Designing a nanobody against a polyhydroxyalkanoic acid system protein

The target is a polyhydroxyalkanoic acid system protein from Gammaproteobacteria, or possibly one domain of it.

Target sequence: MSQISVERSHSLGLETARAKVGALAEKLTRDYGVECRWEGDTLQFSRTGVDGRIEVGEDKVRVDATLGFFFSALSSQIEHEIEKKLDKALQA

Starting nanobody: QVQLVESGGGLVQAGGSLRLSCAASGRTSSIKRIGWFRQAPGKEREFVAAISWRGGTTYYADSVKGRFTISRDNAKNTVYLQMNSLKPEDTAVYYCAALALRPGGGGGDYIVYWGQGTQVTVSS

Backbone model:
């Protein structure tokens, strides 16, 4: 298994950051079939072979994801996409 | 660029055995890993077993370890899943999947190809 952990600081505040992460989640569901579910200010997400969460805070957003063995060779590609999408989503 | 065709599914009694086959064609030299996933009704698709295309290293989900064996016939570009001591909980559509290098891409760029699935039903 492979672990991905990405953290970004932001100055949006919790409410705005949560809304932007929510918009990202809708896009992931639409474009890639990712299942997403909020538990408080943490978005749980999953698809076959990838499970993770996005923790939204007042000044930080943290993404943690776990890749099964079969998809572990994709970890750099997935991490890069996570970083790119998170950076875009958190732009003020 | 890679086509995967599963076969060998069917109905079997609990405790029985089945052997699934996955025939790979096309750009098979680009394959790095090939394996099996399964999806029961109302559940998420889950990993079952995989084998590295080179070297033959095998990996198994905990739920099937000791009961299932994955193997490969290099001459036929075919991967097998021998399923022994089958339980009703093993009932699912079994999918072959291949992780392969993208044509013309840089190192580390991979694509996943999926087969159409084969039904395995284990009765009590």
């Amino acid at each position: 298994m492979s672990q991905i952990s990405v953290e970004r600081s932001h100055s949006l505040g919790l409410e705005t950051a949560r809304a932007k992460v929510g918009a990202l989640a809708e896009k992931l569901t639409r474009d890639y079939g990712v299942e997403c579910r909020w538990e408080g200010d943490t978005l749980q997400f999953s698809r076959t072979g990838v499970d993770g969460r996005i923790e939204v805070g007042e000044d930080k957003v943290r993404v943690d994801a776990t890749l099964g063995f079969f998809f572990s060779a994709l970890s750099s590609q997935i991490e890069h996409e996570i970083e790119k999408k998170l950076d875009k989503a958190l732009q003020a | 660029q890679v086509q995967l065709v599963e076969s060998g599914g069917g109905l079997v009694q609990a405790g029985g055995s089945l052997r699934l086959s996955c025939a790979a064609s096309g750009r098979t030299s680009s394959i790095k890993r090939i394996g099996w996933f399964r999806q029961a009704p109302g559940k998420e698709r889950e990993f079952v077993a995989a084998i590295s295309w080179r070297g033959g290293t095998t990996y198994y989900a905990d739920s099937v370890k000791g009961r299932f064996t994955i193997s490969r016939d290099n001459a036929k570009n075919t991967v097998y899943l021998q399923m022994n001591s089958l339980k009703p909980e093993d009932t699912a559509v079994y999918y072959c999947a291949a992780l392969a290098l993208r044509p013309g891409g840089g190192g580390g760029d991979y694509i996943v190809y999926w087969g159409q699935g084969t039904q395995v039903t284990v009765s009590s």

The site centres on a largely hydrophobic target stretch containing Phe69, Phe70, Phe71 and Leu74, which meets both the nanobody's framework and its CDR loops. Numbering is sequential along each chain. All structures and outcomes here are computed predictions, not measurements, and real binding may differ.

Each design makes substitutions in the template, the best nanobody so far, and is compared with it. They carry forward only when a design becomes the template.

1. Problem: What do R33N, R54S and L99P do to the starting nanobody? Solution: They are predicted to weaken binding. In the template, CDR1 Arg33 hydrogen-bonds to target Ser72 and the Phe69 backbone, CDR3 Leu99 rests against target Phe70 and Leu74, and CDR2 Arg54 has no stable contact. The variant cannot be placed reliably, leaving the cause unclear.

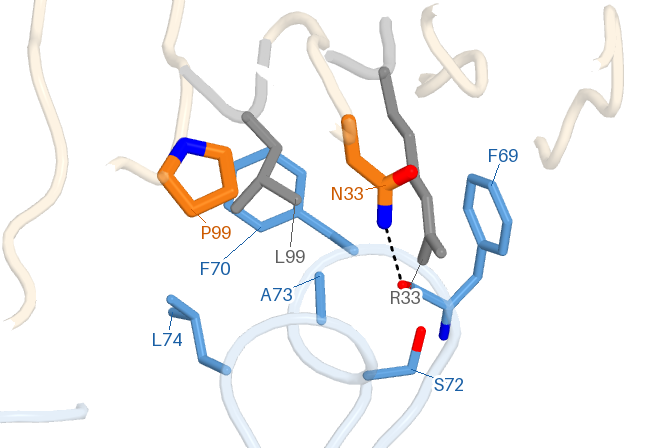
R33N and L99P near target Phe69, Phe70 and Leu74, with old side chains gray, new ones orange and target residues blue. Only one of the repeated predictions is pictured each time, with dashes for its possible hydrogen bonds; some don't hold up in repeat predictions, and the text doesn't count them.

2. Problem: How do Y110F and V112L in CDR3 fare? Solution: The design ranks lower. Template Tyr110 lies against target Ala73 and Leu74, and Val112 against target Phe70 and Phe71. Leucine may fit those rings less well, but the new pose is uncertain and neither substitution is isolated.

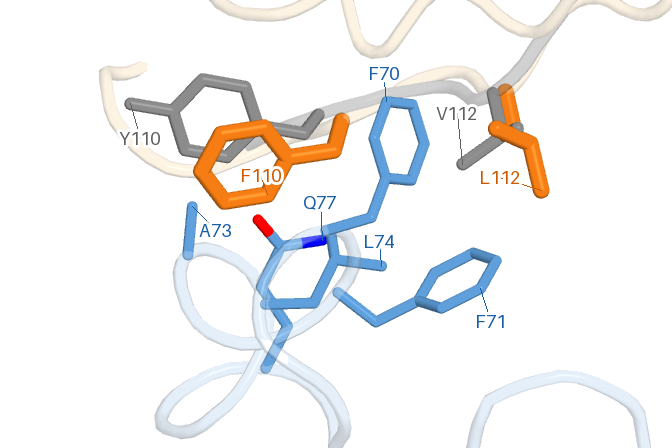
Y110F and V112L overlaid on the template pose, beside target Phe70, Phe71 and Leu74.

3. Problem: What about Y110D and V112T at the same positions? Solution: Predicted affinity is much lower. No dependable pose emerges, but a charge and a hydroxyl probably suit this hydrophobic patch poorly.

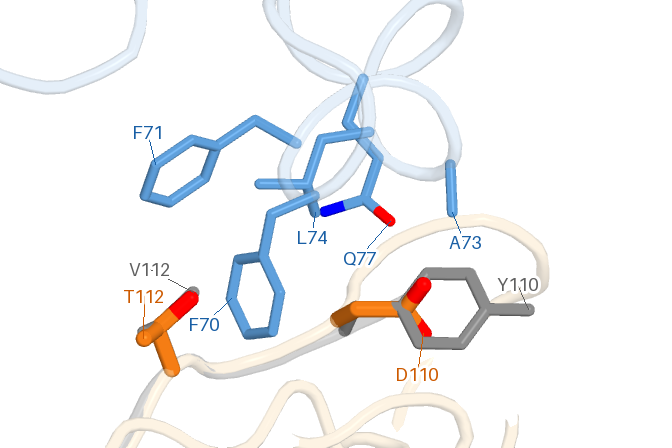
Y110D and V112T overlaid on the template pose, beside target Phe70, Phe71 and Leu74.

4. Problem: What follows from R33S, S52T and L99P? Solution: Predicted affinity is about unchanged, and the template stays. In a shifted pose, Ser33 trades arginine's contacts for a hydrogen bond to the target's Phe70 backbone, and CDR2 Thr52 grazes target Ala73. Pro99 keeps leucine's partners and adds target Phe71. Gains and losses may balance.

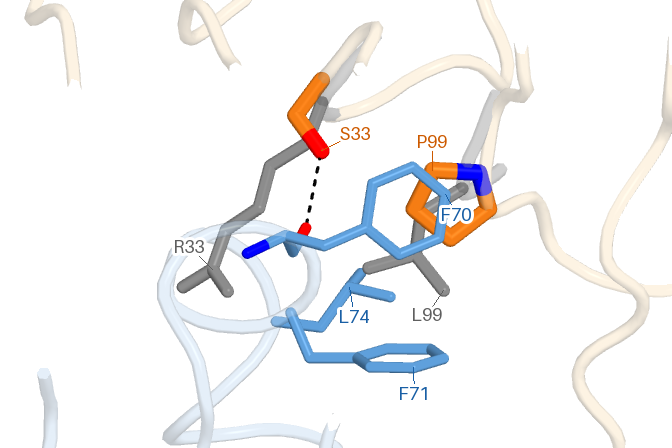
L99P and R33S near target Phe70, Phe71 and Leu74, with the old binder on the new pose.

5. Problem: How does a design with R33F, I34L and Y110S rank? Solution: Far lower, with no reliable pose. Phenylalanine cannot form Arg33's side-chain hydrogen bonds, and serine lacks Tyr110's ring for covering target Leu74; either could matter. CDR1 Ile34 only brushes target Phe70 in the template.

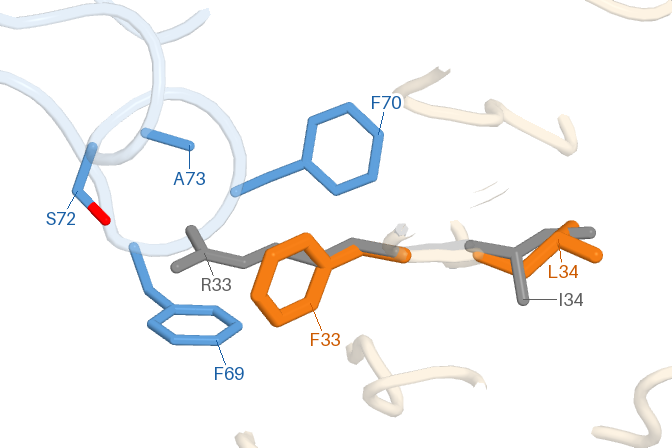
R33F and I34L overlaid on the template pose, beside target Phe69, Phe70 and Ser72.

6. Problem: What is expected of G108L, D109E and V112Q? Solution: They are expected to reduce affinity sharply. Template Gly108 grazes target Gln77, with which Asp109 makes a backbone hydrogen bond. The variant's placement is unresolved, though polar Gln112 plausibly mismatches target Phe70 and Phe71.

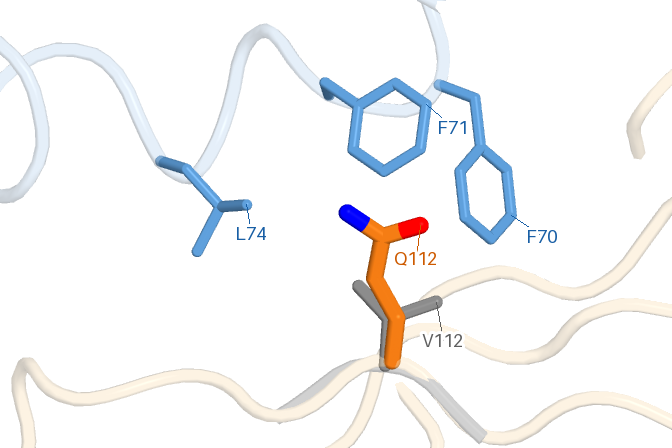
V112Q overlaid on the template pose, beside target Phe70, Phe71 and Leu74.

7. Problem: What happens with G55D, D109I and Y110F? Solution: They are predicted to strengthen binding greatly, and this design becomes the template. The pose shifts. Ile109 now makes its backbone hydrogen bond with target Tyr32 and nestles among Tyr32, Gln77, Ile78 and Glu81. Phe110 keeps target Leu74 and gains Tyr32, Phe71 and Ile78, while CDR2 position 55 still has no stable contact. Shedding a charge and a hydroxyl probably lets CDR3 bury itself against these helices, though no single substitution can be credited.

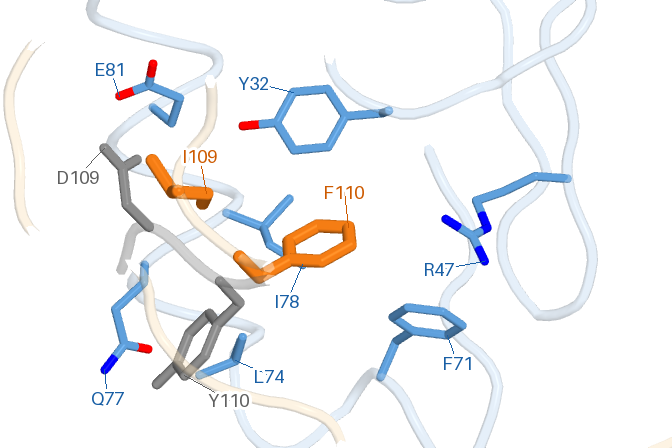
Y110F and D109I near target Tyr32, Phe71 and Ile78, with the old binder on the new pose.

8. Problem: Where do R33Q, G108P and V112L place the design? Solution: It ranks lower. Gln33 bonds to more of the target backbone but loses Ser72. Pro108 presses on target Asp31 and Tyr32, which glycine only skims. Leu112 keeps target Phe70 but loses Phe71. The losses may outweigh the added contacts.

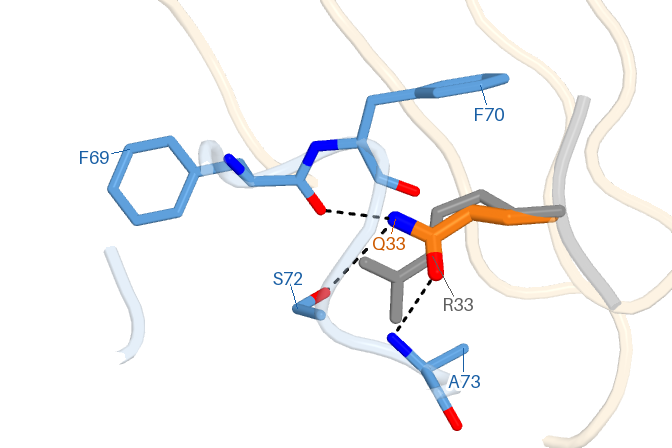
R33Q beside target Phe69, Phe70, Ser72 and Ala73.

9. Problem: What if R33Q and G108P come with W53L instead? Solution: Predicted affinity is far lower. Gln33 again loses target Ser72, and CDR2 position 53 has no lasting contact either way. Pro108 now meets target Glu81, while Ile109 loses target Tyr32 and Gln77, suggesting that CDR3 is less well seated.

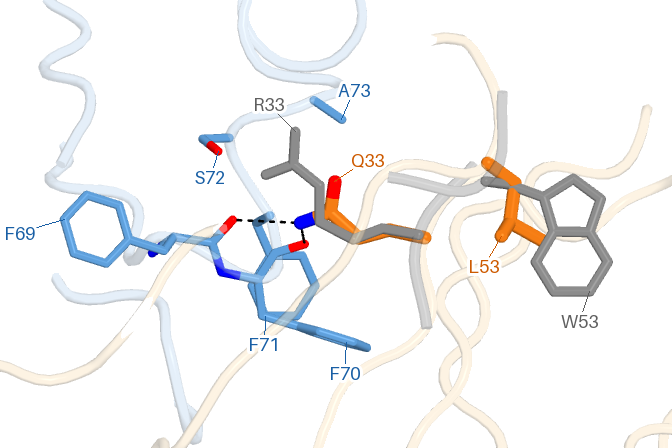
R33Q and W53L with target Phe69, Phe70 and Ser72.

10. Problem: How do R33S, I109G and F110Y compare? Solution: They are predicted to weaken binding greatly, and no pose is trustworthy. Glycine removes the side chain lying against target Ile78, tyrosine returns a hydroxyl to hydrophobic surroundings, and serine lacks arginine's reach. Any of these could contribute.

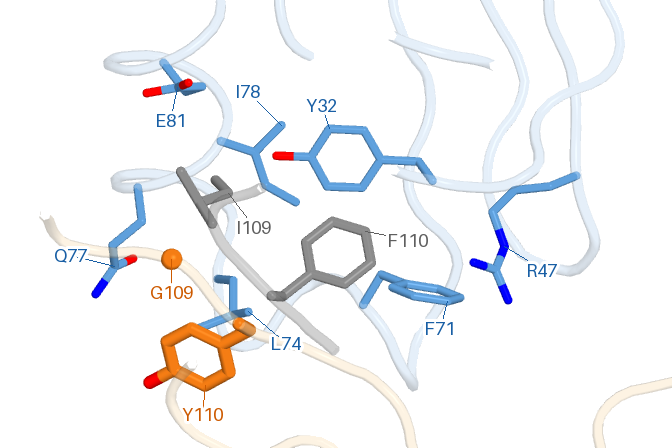
F110Y and I109G overlaid on the template pose, beside target Tyr32, Phe71 and Ile78.

11. Problem: What is the effect of G108P and I111A? Solution: The pair is expected to enhance affinity, and this design becomes the template. Pro108 turns glycine's glancing touch into packing against target Asp31 and Tyr32, and may stiffen CDR3. Binder position 111 has no steady contact before or after. Proline is a plausible contributor, but it is not isolated and also appears in the lower-ranked designs 8 and 9.

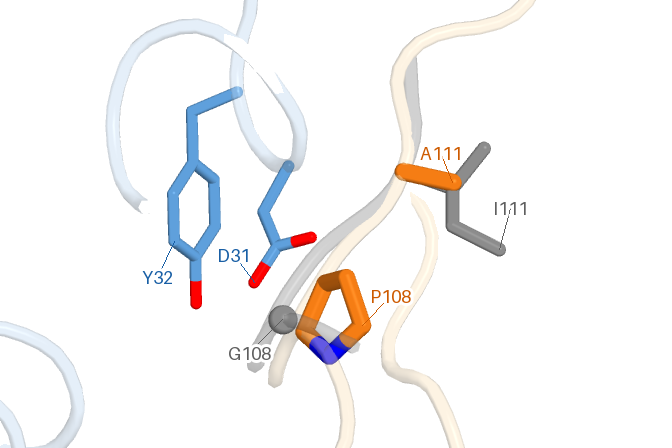
G108P and I111A with target Asp31 and Tyr32.

12. Problem: How do A97G and V112L in CDR3 fare? Solution: The design ranks far lower. Without alanine's methyl group, position 97 hardly reaches target Phe70, and Leu112 again loses target Phe71. Although binder Ala50 gains contact with Phe70, the fit around these rings appears looser.

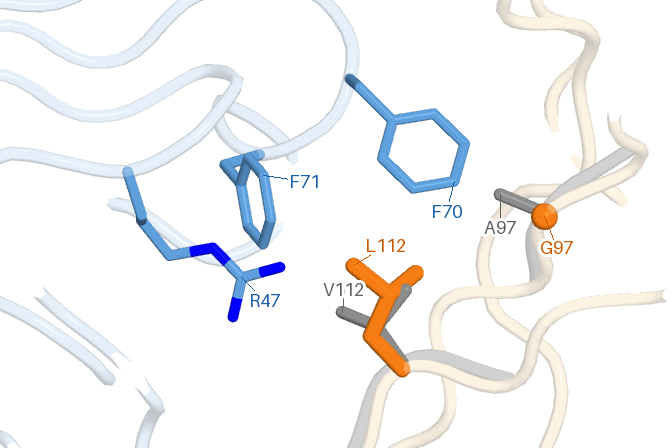
V112L and A97G beside target Arg47, Phe70 and Phe71.

13. Problem: What do K32I and F110S do? Solution: Predicted affinity is much lower, and the pose is uncertain. Template Lys32, in CDR1, leans on target Leu74. Serine probably cannot fill the space Phe110 occupies among target Tyr32, Phe71, Leu74 and Ile78, though K32I may also contribute.

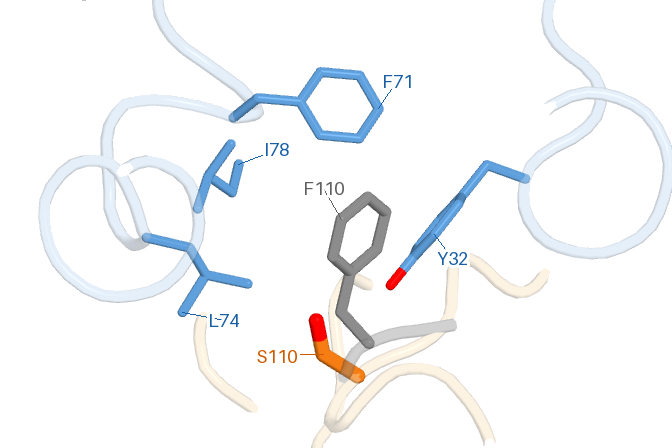
F110S overlaid on the template pose, beside target Tyr32, Phe71, Leu74 and Ile78.

14. Problem: What comes of I109L and V112T? Solution: They are expected to reduce affinity. Leu109 retains the backbone bond with target Tyr32 but loses Glu81. Thr112 exchanges packing against target Phe70 and Phe71 for a hydrogen bond to target Arg47, which apparently does not repay the lost contacts.

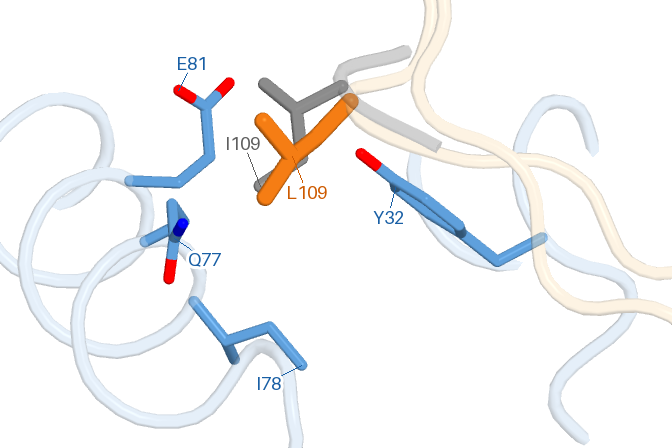
I109L beside target Tyr32, Gln77, Ile78 and Glu81.

15. Problem: Where does a design with F110T and V112I rank? Solution: Much lower. Thr110 hydrogen-bonds to target Glu81 but gives up Tyr32 and Phe71, and Ile112 loses target Phe70. Binder Pro108 and Ile109 also let go of target Tyr32, suggesting that the ring at 110 helps position its neighbours.

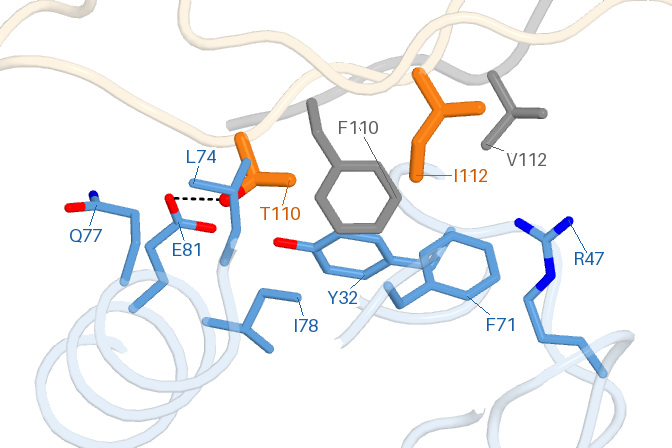
F110T and V112I beside target Tyr32, Phe70, Phe71 and Glu81.

16. Problem: What about L99Y and F110M? Solution: They are predicted to weaken binding substantially. Template Leu99 and Phe110 both touch target Phe71 and Leu74. Tyrosine may crowd that space and flexible methionine may replace a flat ring poorly, but there is no reliable pose to confirm this.

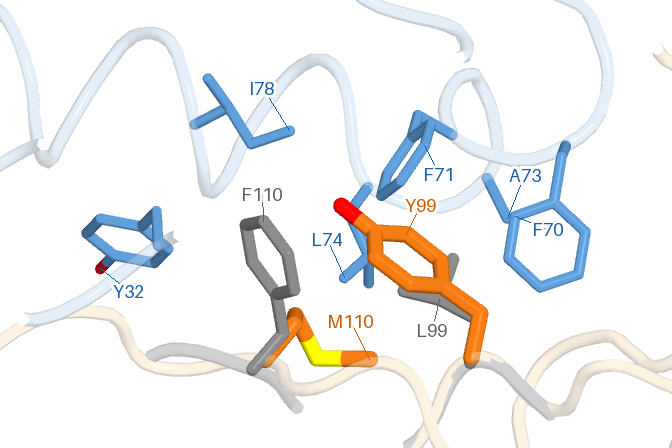
L99Y and F110M overlaid on the template pose, beside target Tyr32, Phe71 and Leu74.

17. Problem: What follows from G35D and L99I? Solution: Predicted affinity is far lower, with the placement unresolved. CDR1 Gly35 sits at the edge of target Phe70, where aspartate could bury a charge. Isoleucine branches nearer the backbone than Leu99 and might fit target Phe70, Phe71 and Leu74 less well.

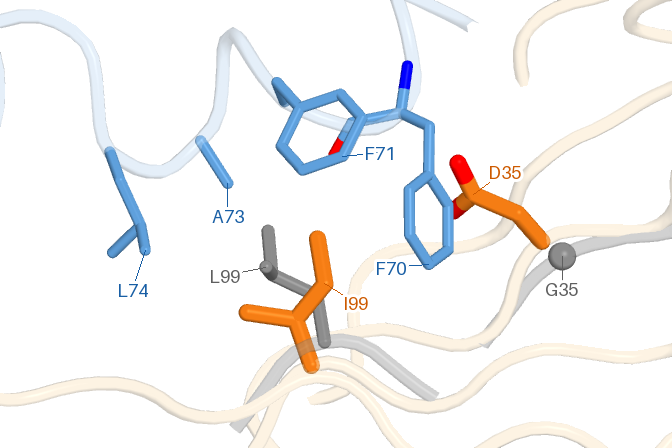
L99I and G35D overlaid on the template pose, beside target Phe70, Phe71 and Leu74.

The best overall is design 11, carrying G55D, G108P, D109I, Y110F and I111A. It ranks far higher than the starting nanobody, and its interface is predicted with confidence.

Final sequence: QVQLVESGGGLVQAGGSLRLSCAASGRTSSIKRIGWFRQAPGKEREFVAAISWRDGTTYYADSVKGRFTISRDNAKNTVYLQMNSLKPEDTAVYYCAALALRPGGGGPIFAVYWGQGTQVTVSS

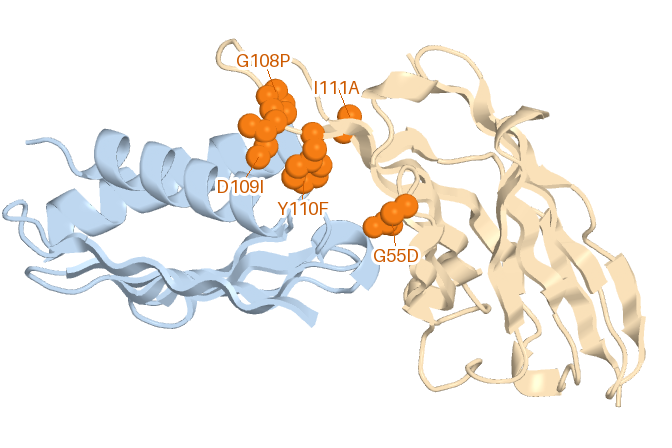
The final complex, with the target pale blue, the binder pale orange and side chains that differ from the start as orange spheres.

For this target, the predictions favor a closely fitted hydrophobic CDR3, although substitutions always come in groups, so individual roles are inferred. Binder position 110 prefers phenylalanine among target Tyr32, Phe71, Leu74 and Ile78. Beside it, position 109 prefers isoleucine against target Gln77, Ile78 and Glu81, and proline at 108 can cover target Asp31 and Tyr32.

Around target Phe70 and Phe71, the predictions favor compact aliphatic side chains: binder Ala97, Leu99 and Val112. Binder Arg33 supplies hydrogen bonds nearby, although serine there with proline at 99 is tolerated in one shifted pose. The binder's aromatic Phe37, Phe47 and Tyr59 enclose target Phe69 and Phe70 but are untested. The changes to avoid are small or polar side chains at 110, charge or polarity beside the target's phenylalanines, and even modest reshaping at 97 or 112. New hydrogen bonds do not appear to make up for lost packing.